Shaping a nanobody against the RelE toxin

The target is RelE from Fibrobacter, the mRNA-degrading toxin of the RelBE toxin-antitoxin system.

Target sequence: MVTTRRQKAPIMNENIDNLSKFDYIIKRYTVRITHKALKNLDKMPKPEQEKFFRLKTALETRGPEQPSFMNYSKLGMNMYHCHLSRKWVACWKNESGTLTIEVYYVGSRESAPYARH

Starting nanobody: QVQLVESGGGLVQTGGSLRLSCAASGRTSSIYEMGWFRQAPGKEREFVSSIWKIGGRTFYANSVKGRFTISRDNAKNTVYLQMNSLKAEDTAVYYCAASETLPNNPDNPEEYDYWGQGTQVTVSS

This is the structural model for those sequences.
């Protein structure tokens, strides 16, 4: 059942007309956010929350490589980060061969996993 | 370990209004999206509306845009669905749903972790 719903012109359920066609955006990737990252995001300033939501949409539609985001870089095999602002960062990974992206950190730059090296 | 309890359903005439409530209890700090689905007899469950805890972003099915409004009271861990200009086609059992994540597809019921018992809304001529 699952495979045809993500990219078909005729939608998998009869209720496609109950959703706006412009809301029918092809999201090639599933973005999952860890509970720890969600807790941190909830406490962050609103401007950085908004930047994170723009990043989430970009990850869903274009995948794990996001060179247009501030200070984007790869951290290692299938691991990535960018800055949401000078103080705040997001880190994500995309396991090889999958269309799943996991945001495993959103929070202060000083506490980021890669900053401990 | 989250319980959802809906209320506010009932019988109303076409063109009327109802306000549904869904109160969450238990480990509610782990809930990041809440929303409403509905199911009429013999039909598939369909998405109605949802709202994010973080940032307050809202989503609506096309069939209810402009008529229904979702809102959230964070202090009470409660979401509301204000339903105006009700039509016969809105007759259904309305279910509250909650997710421990921000769903990729808010209209996909498989992305929700908790469900209420449902409340009947009946719209008559």
């Amino acid at each position: 059942m699952v495979t045809t719903r993500r990219q078909k012109a005729p939608i998998m359920n009869e209720n496609i007309d109950n959703l706006s066609k412009f809301d029918y955006i092809i999201k090639r990737y599933t973005v999952r956010i860890t509970h720890k990252a969600l807790k941190n995001l909830d406490k962050m300033p609103k401007p950085e929350q908004e930047k994170f939501f723009r990043l989430k949409t970009a990850l869903e539609t274009r995948g794990p490589e996001q060179p247009s985001f501030m200070n984007y870089s790869k951290l290692g095999m299938n691991m990535y980060h960018c800055h949401l602002s000078r103080k705040w960062v997001a880190c994500w990974k995309n396991e090889s061969g999958t269309l799943t992206i996991e945001v495993y950190y959103v929070g202060s730059r000083e506490s980021a996993p890669y900053a401990r090296h | 370990q989250v319980q959802l309890v809906e209320s506010g359903g009932g019988l109303v005439q076409t063109g009327g209004s109802l306000r549904l409530s869904c109160a969450a209890s238990g480990r509610t700090s782990s809930i990041y999206e809440m929303g409403w689905f509905r199911q009429a007899p013999g039909k598939e469950r369909e998405f109605v509306s949802s709202i994010w805890k973080i940032g307050g972003r809202t989503f609506y099915a096309n069939s209810v845009k402009g008529r229904f409004t979702i809102s959230r009271d964070n202090a009470k861990n409660t979401v509301y669905l204000q339903m105006n200009s009700l039509k016969a086609e809105d007759t259904a059992v309305y279910y509250c749903a909650a997710s421990e994540t921000l769903p990729n597809n808010p209209d996909n019921p498989e992305e929700y972790d908790y469900w209420g018992q449902g409340t009947q809304v009946t719209v008559s001529s």

Residues are numbered sequentially along each chain, without an antibody numbering scheme. Every structure and every effect on binding described here is computed, not measured.

How does the starting design sit? In CDR1, Y32 rests against the target's helical L38 and D42. In CDR2, K53 forms a salt bridge with D42, W52 leans on the target's F53, and I54 nestles among L41, D42, Q49 and F53. In CDR3, E100 makes a backbone hydrogen bond to the target's H35, while L102 lies against L38 and F53. The binder's N104 hydrogen-bonds through backbone atoms with the target's K27, Y29 and V31, and also meets T30 and E60.

What happens with K53A in CDR2 and P103I and N105H in CDR3? The trial ranks far below the starting design, which stays the running best. No reliable pose emerges. The old P103 and N105 only graze the target's K56 and K27, whereas K53 pairs with D42. Alanine cannot supply that charge, a plausible cause, though the changes are not tested separately here.

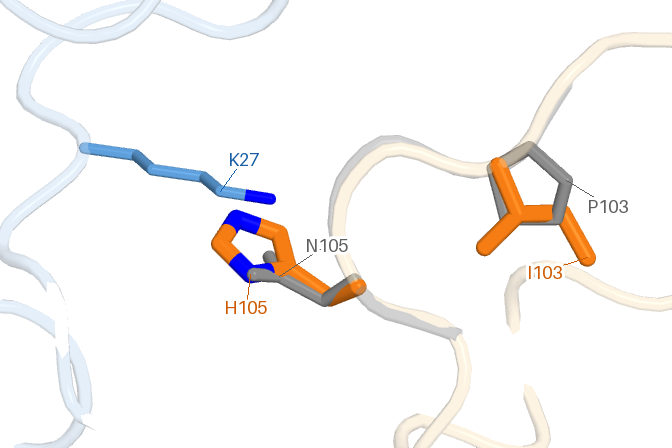
N105H and P103I are laid onto the earlier pose near the target's K27, with old side chains gray, new ones orange and target residues blue. In every panel, a dashed line is a polar contact in that particular model; some don't hold up in repeat predictions, and the text doesn't count them.

How does the design fare with Y32F, G55S and L102M, one in each CDR? The set is predicted to be severely damaging, leaving the binder without a dependable placement. Y32 loses its hydroxyl beside the target's D42, and the branched L102 against L38 and F53 becomes a more flexible methionine. Serine also restricts the backbone where G55 skims Q49 and F53. Any of these could contribute.

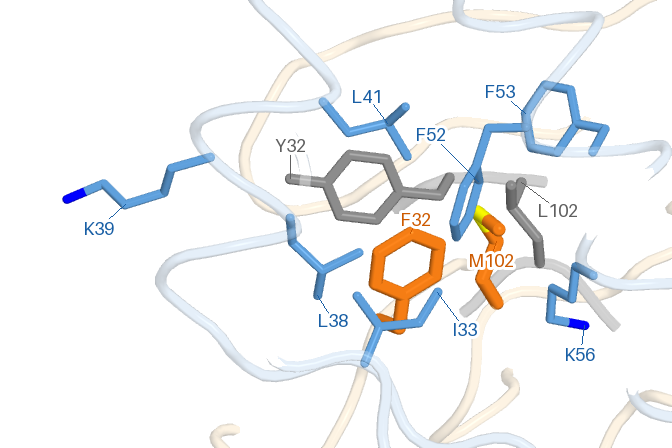
L102M and Y32F are shown with target residues including I33, L38, F53 and K56.

What does I54V do on its own in CDR2? It underperforms in silico and is dropped. Valine reaches the same target residues, L41, D42, Q49 and F53, although the pose moves. The contacts alone do not explain the loss, but with one carbon fewer, valine probably fills the space less snugly.

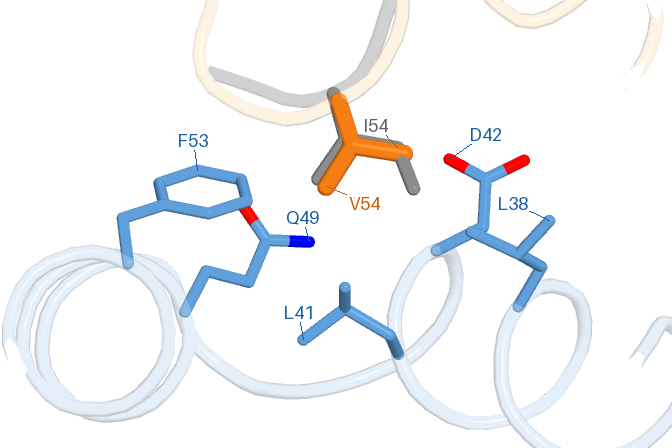
I54V is shown among the target's L38, L41, D42, Q49 and F53.

What about Y32R in CDR1, with P103R and D107I in CDR3? Together they are predicted to destabilize the complex greatly, and no convincing pose is found. D107 has no lasting target contact to lose. Arginine at 32, however, removes an aromatic ring from the target's L38, and arginine at 103 brings positive charge toward its K56. Both are reasonable suspects.

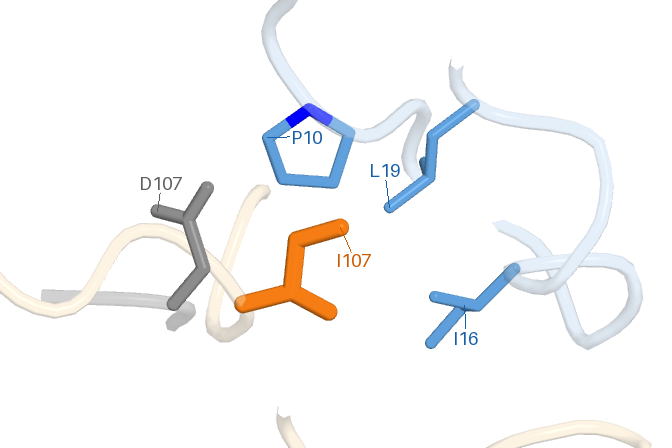
D107I is shown with the target's P10, I16 and L19.

And K53E alone, in CDR2? It ranks far lower than the running best. The binder's lysine pairs with the target's D42, and glutamate would set one negative charge against another. With this single change, no trustworthy pose remains, which suggests that the salt bridge helps anchor the interface.

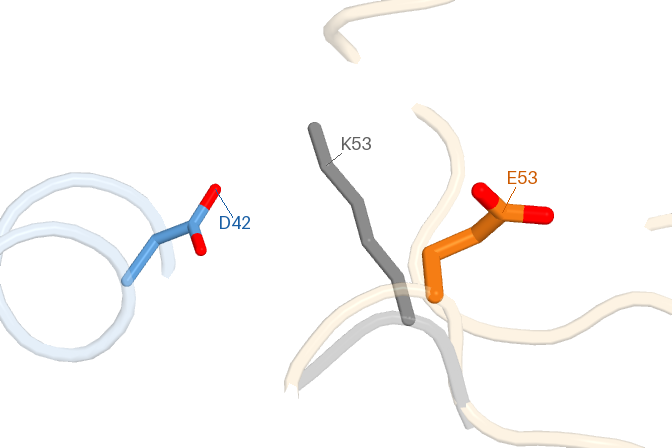
K53E is laid onto the earlier pose beside the target's D42.

Where do S30I, R57Y and D107Y, spread over all three CDRs, leave the design? They are predicted to be tolerated, ranking about level, and are not kept. None of the old residues holds a steady contact, nor does I30. In a shifted pose, Y57 meets the target's N18 and F53, and Y107 meets P10 and hydrogen-bonds to D23. Meanwhile the binder's Y32 loses touch with D42, so the gains may be offset.

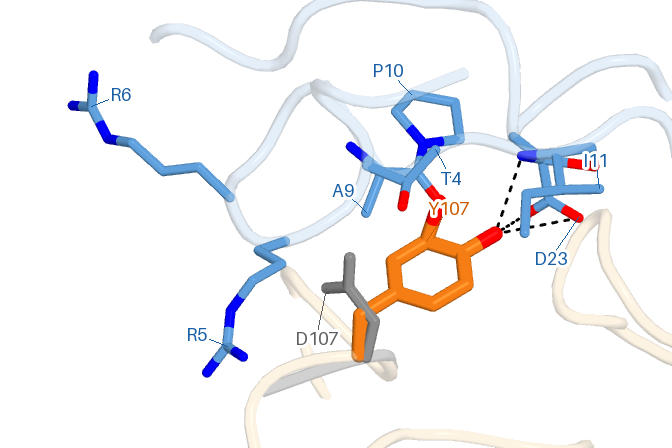
D107Y is shown near the target's P10, I11 and D23, with the old binder laid onto the new pose.

What follows from G55L in CDR2? This change is predicted to be advantageous and becomes the running best. Glycine only brushes the target's Q49 and F53. As the pose adjusts, leucine settles against K46, Q49, E50 and F53. It probably covers helical surface that glycine leaves open: even charged and polar side chains have carbon stems on which a leucine can rest.

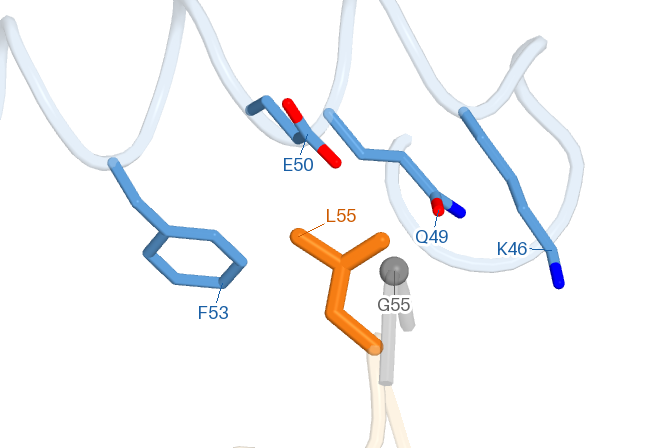
G55L is shown with the target's K46, Q49, E50 and F53.

With L55 in place, how do M34T in CDR1, W52T in CDR2 and D107N in CDR3 perform? The trial ranks higher, and all three are carried forward. Positions 34 and 107 have no steady target contact before or after, and T52 gives up the tryptophan's contact with F53. Yet the pose shifts so that the binder's R57 reaches F53 and its L102 adds I33 and K56. Removing a bulky ring may let the neighbors settle, but no single change can take the credit.

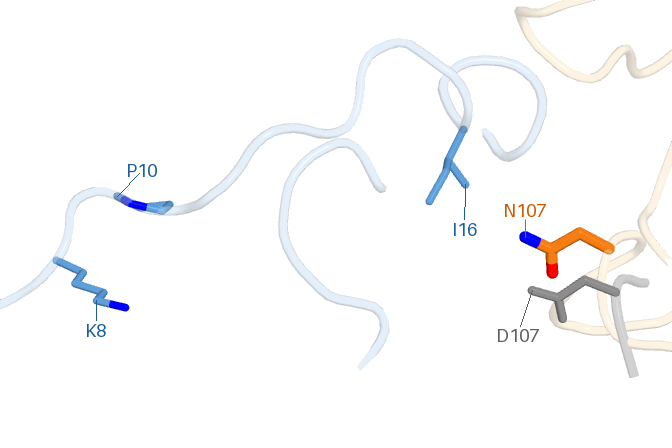
D107N is shown with the target's K8, P10 and I16.

What comes of Y32K in CDR1, with I54F and F59H in CDR2? The predicted damage is large, and the variant has no well-defined pose. F59 makes no stable contact, but the other two sit in the middle of the interface. Lysine removes the ring lying against the target's L38 and D42, and phenylalanine may be too large for the space between L41 and F53.

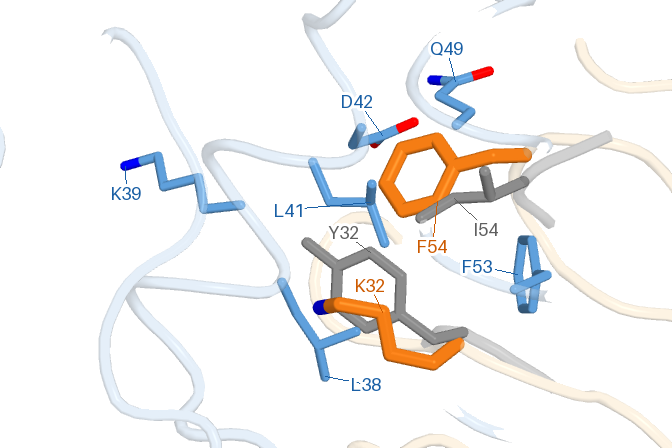
I54F and Y32K are laid onto the earlier pose among the target's L38, L41, D42, Q49 and F53.

Does E100D in CDR3 make a difference? It is predicted to be tolerated, with essentially no change in rank, and the running best stands. By now E100 only skims the target's H35 and L38. Aspartate restores the backbone hydrogen bond to H35, and the shifted pose brings the binder's F59 against F22. Extra contacts evidently need not make a better design.

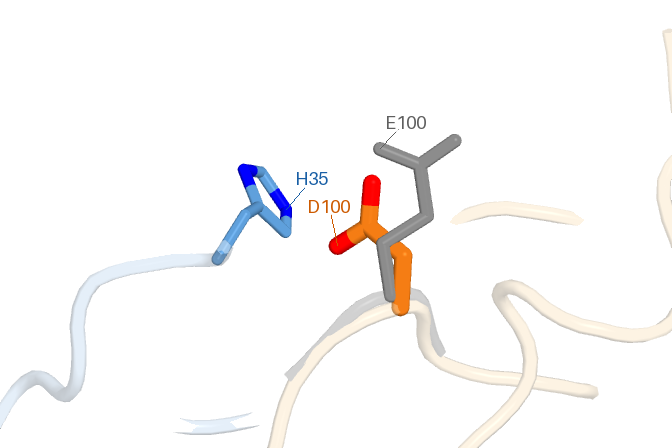
E100D is shown beside the target's H35.

How do K53N and L55P in CDR2 combine with N105V in CDR3? They underperform heavily in silico, yielding no credible pose. N105 has only a glancing contact with the target's K27. Asparagine at 53, though, cannot form the salt bridge to D42, and proline at 55 constrains the loop while removing leucine's reach across K46, Q49, E50 and F53. Either loss fits the earlier single changes.

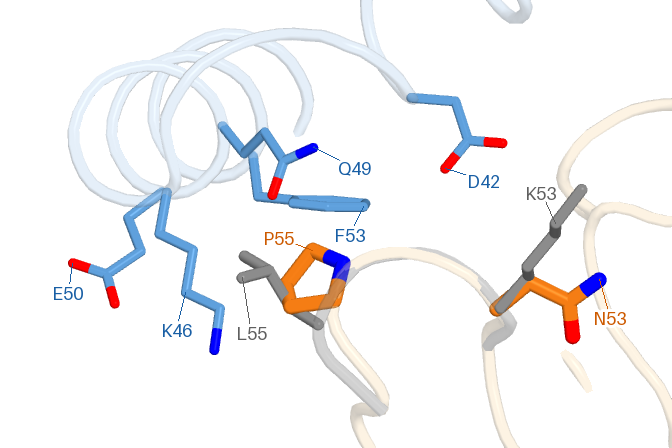
L55P and K53N are laid onto the earlier pose with the target's D42, K46, Q49, E50 and F53.

What if F59V in CDR2 joins E100V and P103V in CDR3? The combination is predicted to stabilize the complex and becomes the running best. The pose moves, but the contacts differ little. V59 now grazes the target's D23, V100 brushes L38 but no longer H35, and V103 keeps the backbone hydrogen bond to K56 that proline has by this stage. Valine may let CDR3 sit more comfortably, though the source of the gain is unresolved.

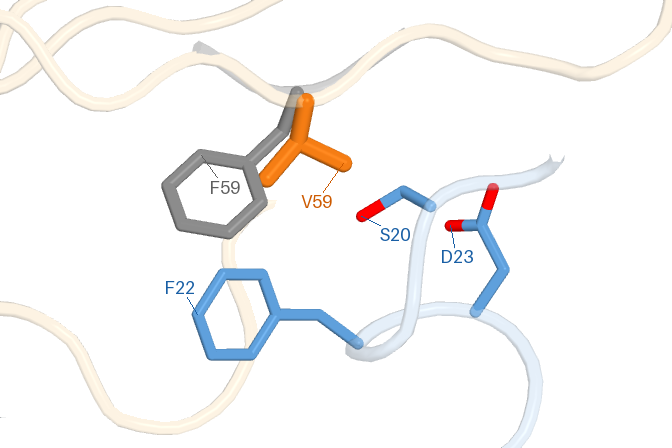
F59V is shown near the target's S20, F22 and D23, with the old binder laid onto the new pose.

What is the effect of L55G, R57Y and V59F, all in CDR2? The variant ranks much lower. In an altered pose, Y57 meets the target's F53 as arginine does, and F59 loses valine's light touch on D23. Glycine at 55 gives up K46, E50 and F53, and scarcely reaches Q49. Since G55L helps on its own, its reversal is the likeliest cause.

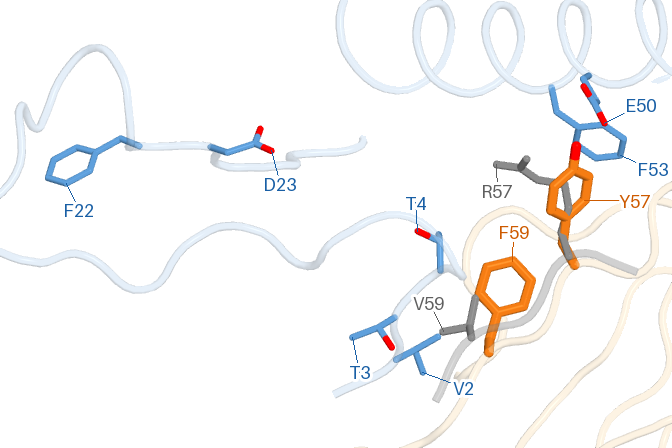
V59F and R57Y are shown with target residues including F22, D23, E50 and F53.

How about R57P in CDR2, with T101S and P106I in CDR3? This set is predicted to be strongly destabilizing. S101 skims the target's I33 and L38 just as threonine does, and I106 loses proline's faint contact with K27. P57 no longer reaches F53. As the pose shifts, the binder's L55 also leaves F53, though it gains a backbone hydrogen bond to Q49. Uncovering that aromatic ring may account for much of the loss.

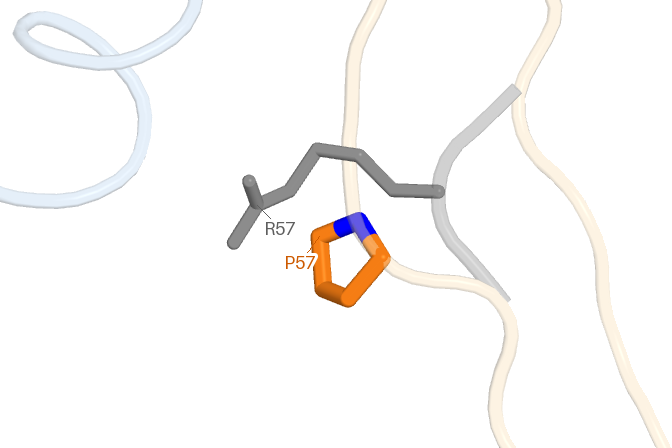
R57P is shown with the old binder laid onto the new pose and no target residue close enough to be drawn.

What results from R57Y in CDR2, with V100E and D113N in CDR3? They rank about even with the running best and are not adopted. Y57 preserves the contact with the target's F53, E100 brushes L38 as valine does, and position 113 stays out of steady contact. The pose shifts, and the binder's N104 gains a hydrogen bond to E60. Positions 57 and 100 appear to allow some choice of side chain.

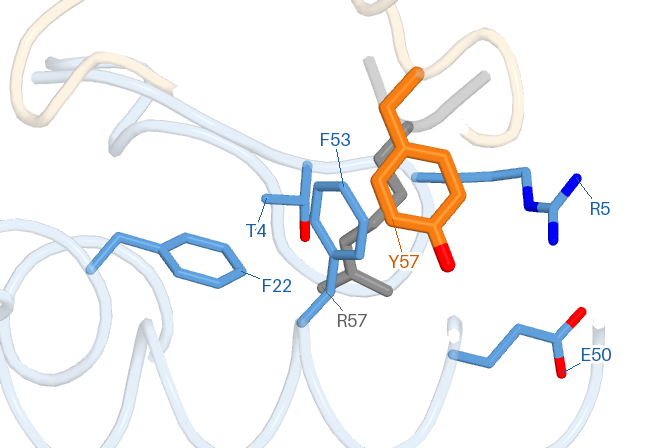
R57Y is shown with the target's T4, R5, F22, E50 and F53.

What happens when T52W in CDR2 and V103P and N107D in CDR3 restore starting residues? The trial ranks far lower, and no reliable pose is found. In the running best, T52 just grazes the target's F53, V103 makes its backbone hydrogen bond to K56, and N107 has no steady partner. All three restored residues are compatible with the starting pose, so their effect seems to depend on the surrounding changes. Tryptophan might now crowd the interface, but that is not isolated.

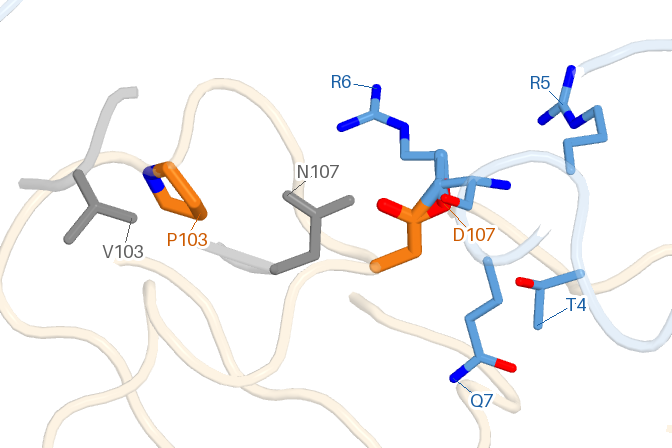
V103P and N107D are shown with the target's T4, R5, R6 and Q7.

The best design overall carries M34T, W52T, G55L, F59V, E100V, P103V and D107N. It ranks far above the start, and its interface is predicted with confidence.

Final nanobody: QVQLVESGGGLVQTGGSLRLSCAASGRTSSIYETGWFRQAPGKEREFVSSITKILGRTVYANSVKGRFTISRDNAKNTVYLQMNSLKAEDTAVYYCAASVTLVNNPNNPEEYDYWGQGTQVTVSS

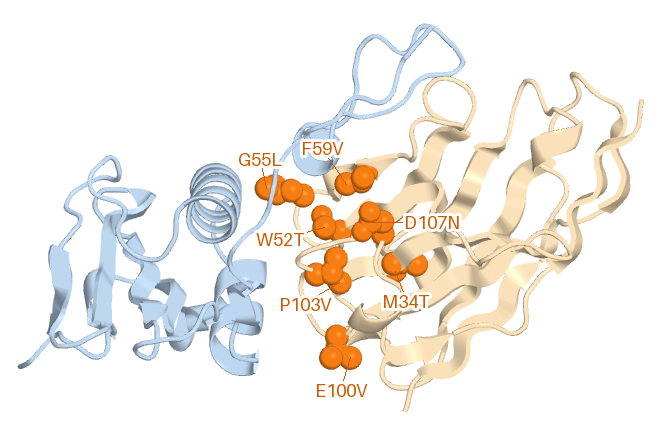
The whole final complex is shown with the target pale blue, the binder pale orange and side chains that differ from the start as orange spheres.

So what does this target want? The predictions favor a positive charge at binder position 53, opposite D42, and nonpolar cover around the target's F53. Isoleucine at 54 fits beside L41, leucine at 55 spans K46 to F53, and arginine or tyrosine at 57 reaches the ring. These positions have the clearest support, especially 53, 54 and 55.

The favored design also keeps Y32 against the target's L38 and D42, L102 against I33, L38, F53 and K56, V103's backbone bond to K56, and N104's hydrogen bonds to K27, Y29 and V31. None is tested alone, and N104 is never changed. A small residue at 52 is favored only as part of a combination.

The predictions argue against an acid at 53 and a smaller side chain at 54 or 55. Less directly, they warn against replacing Y32, enlarging I54, or putting proline at 55 or 57. New contacts at the margins bring no dependable predicted gain.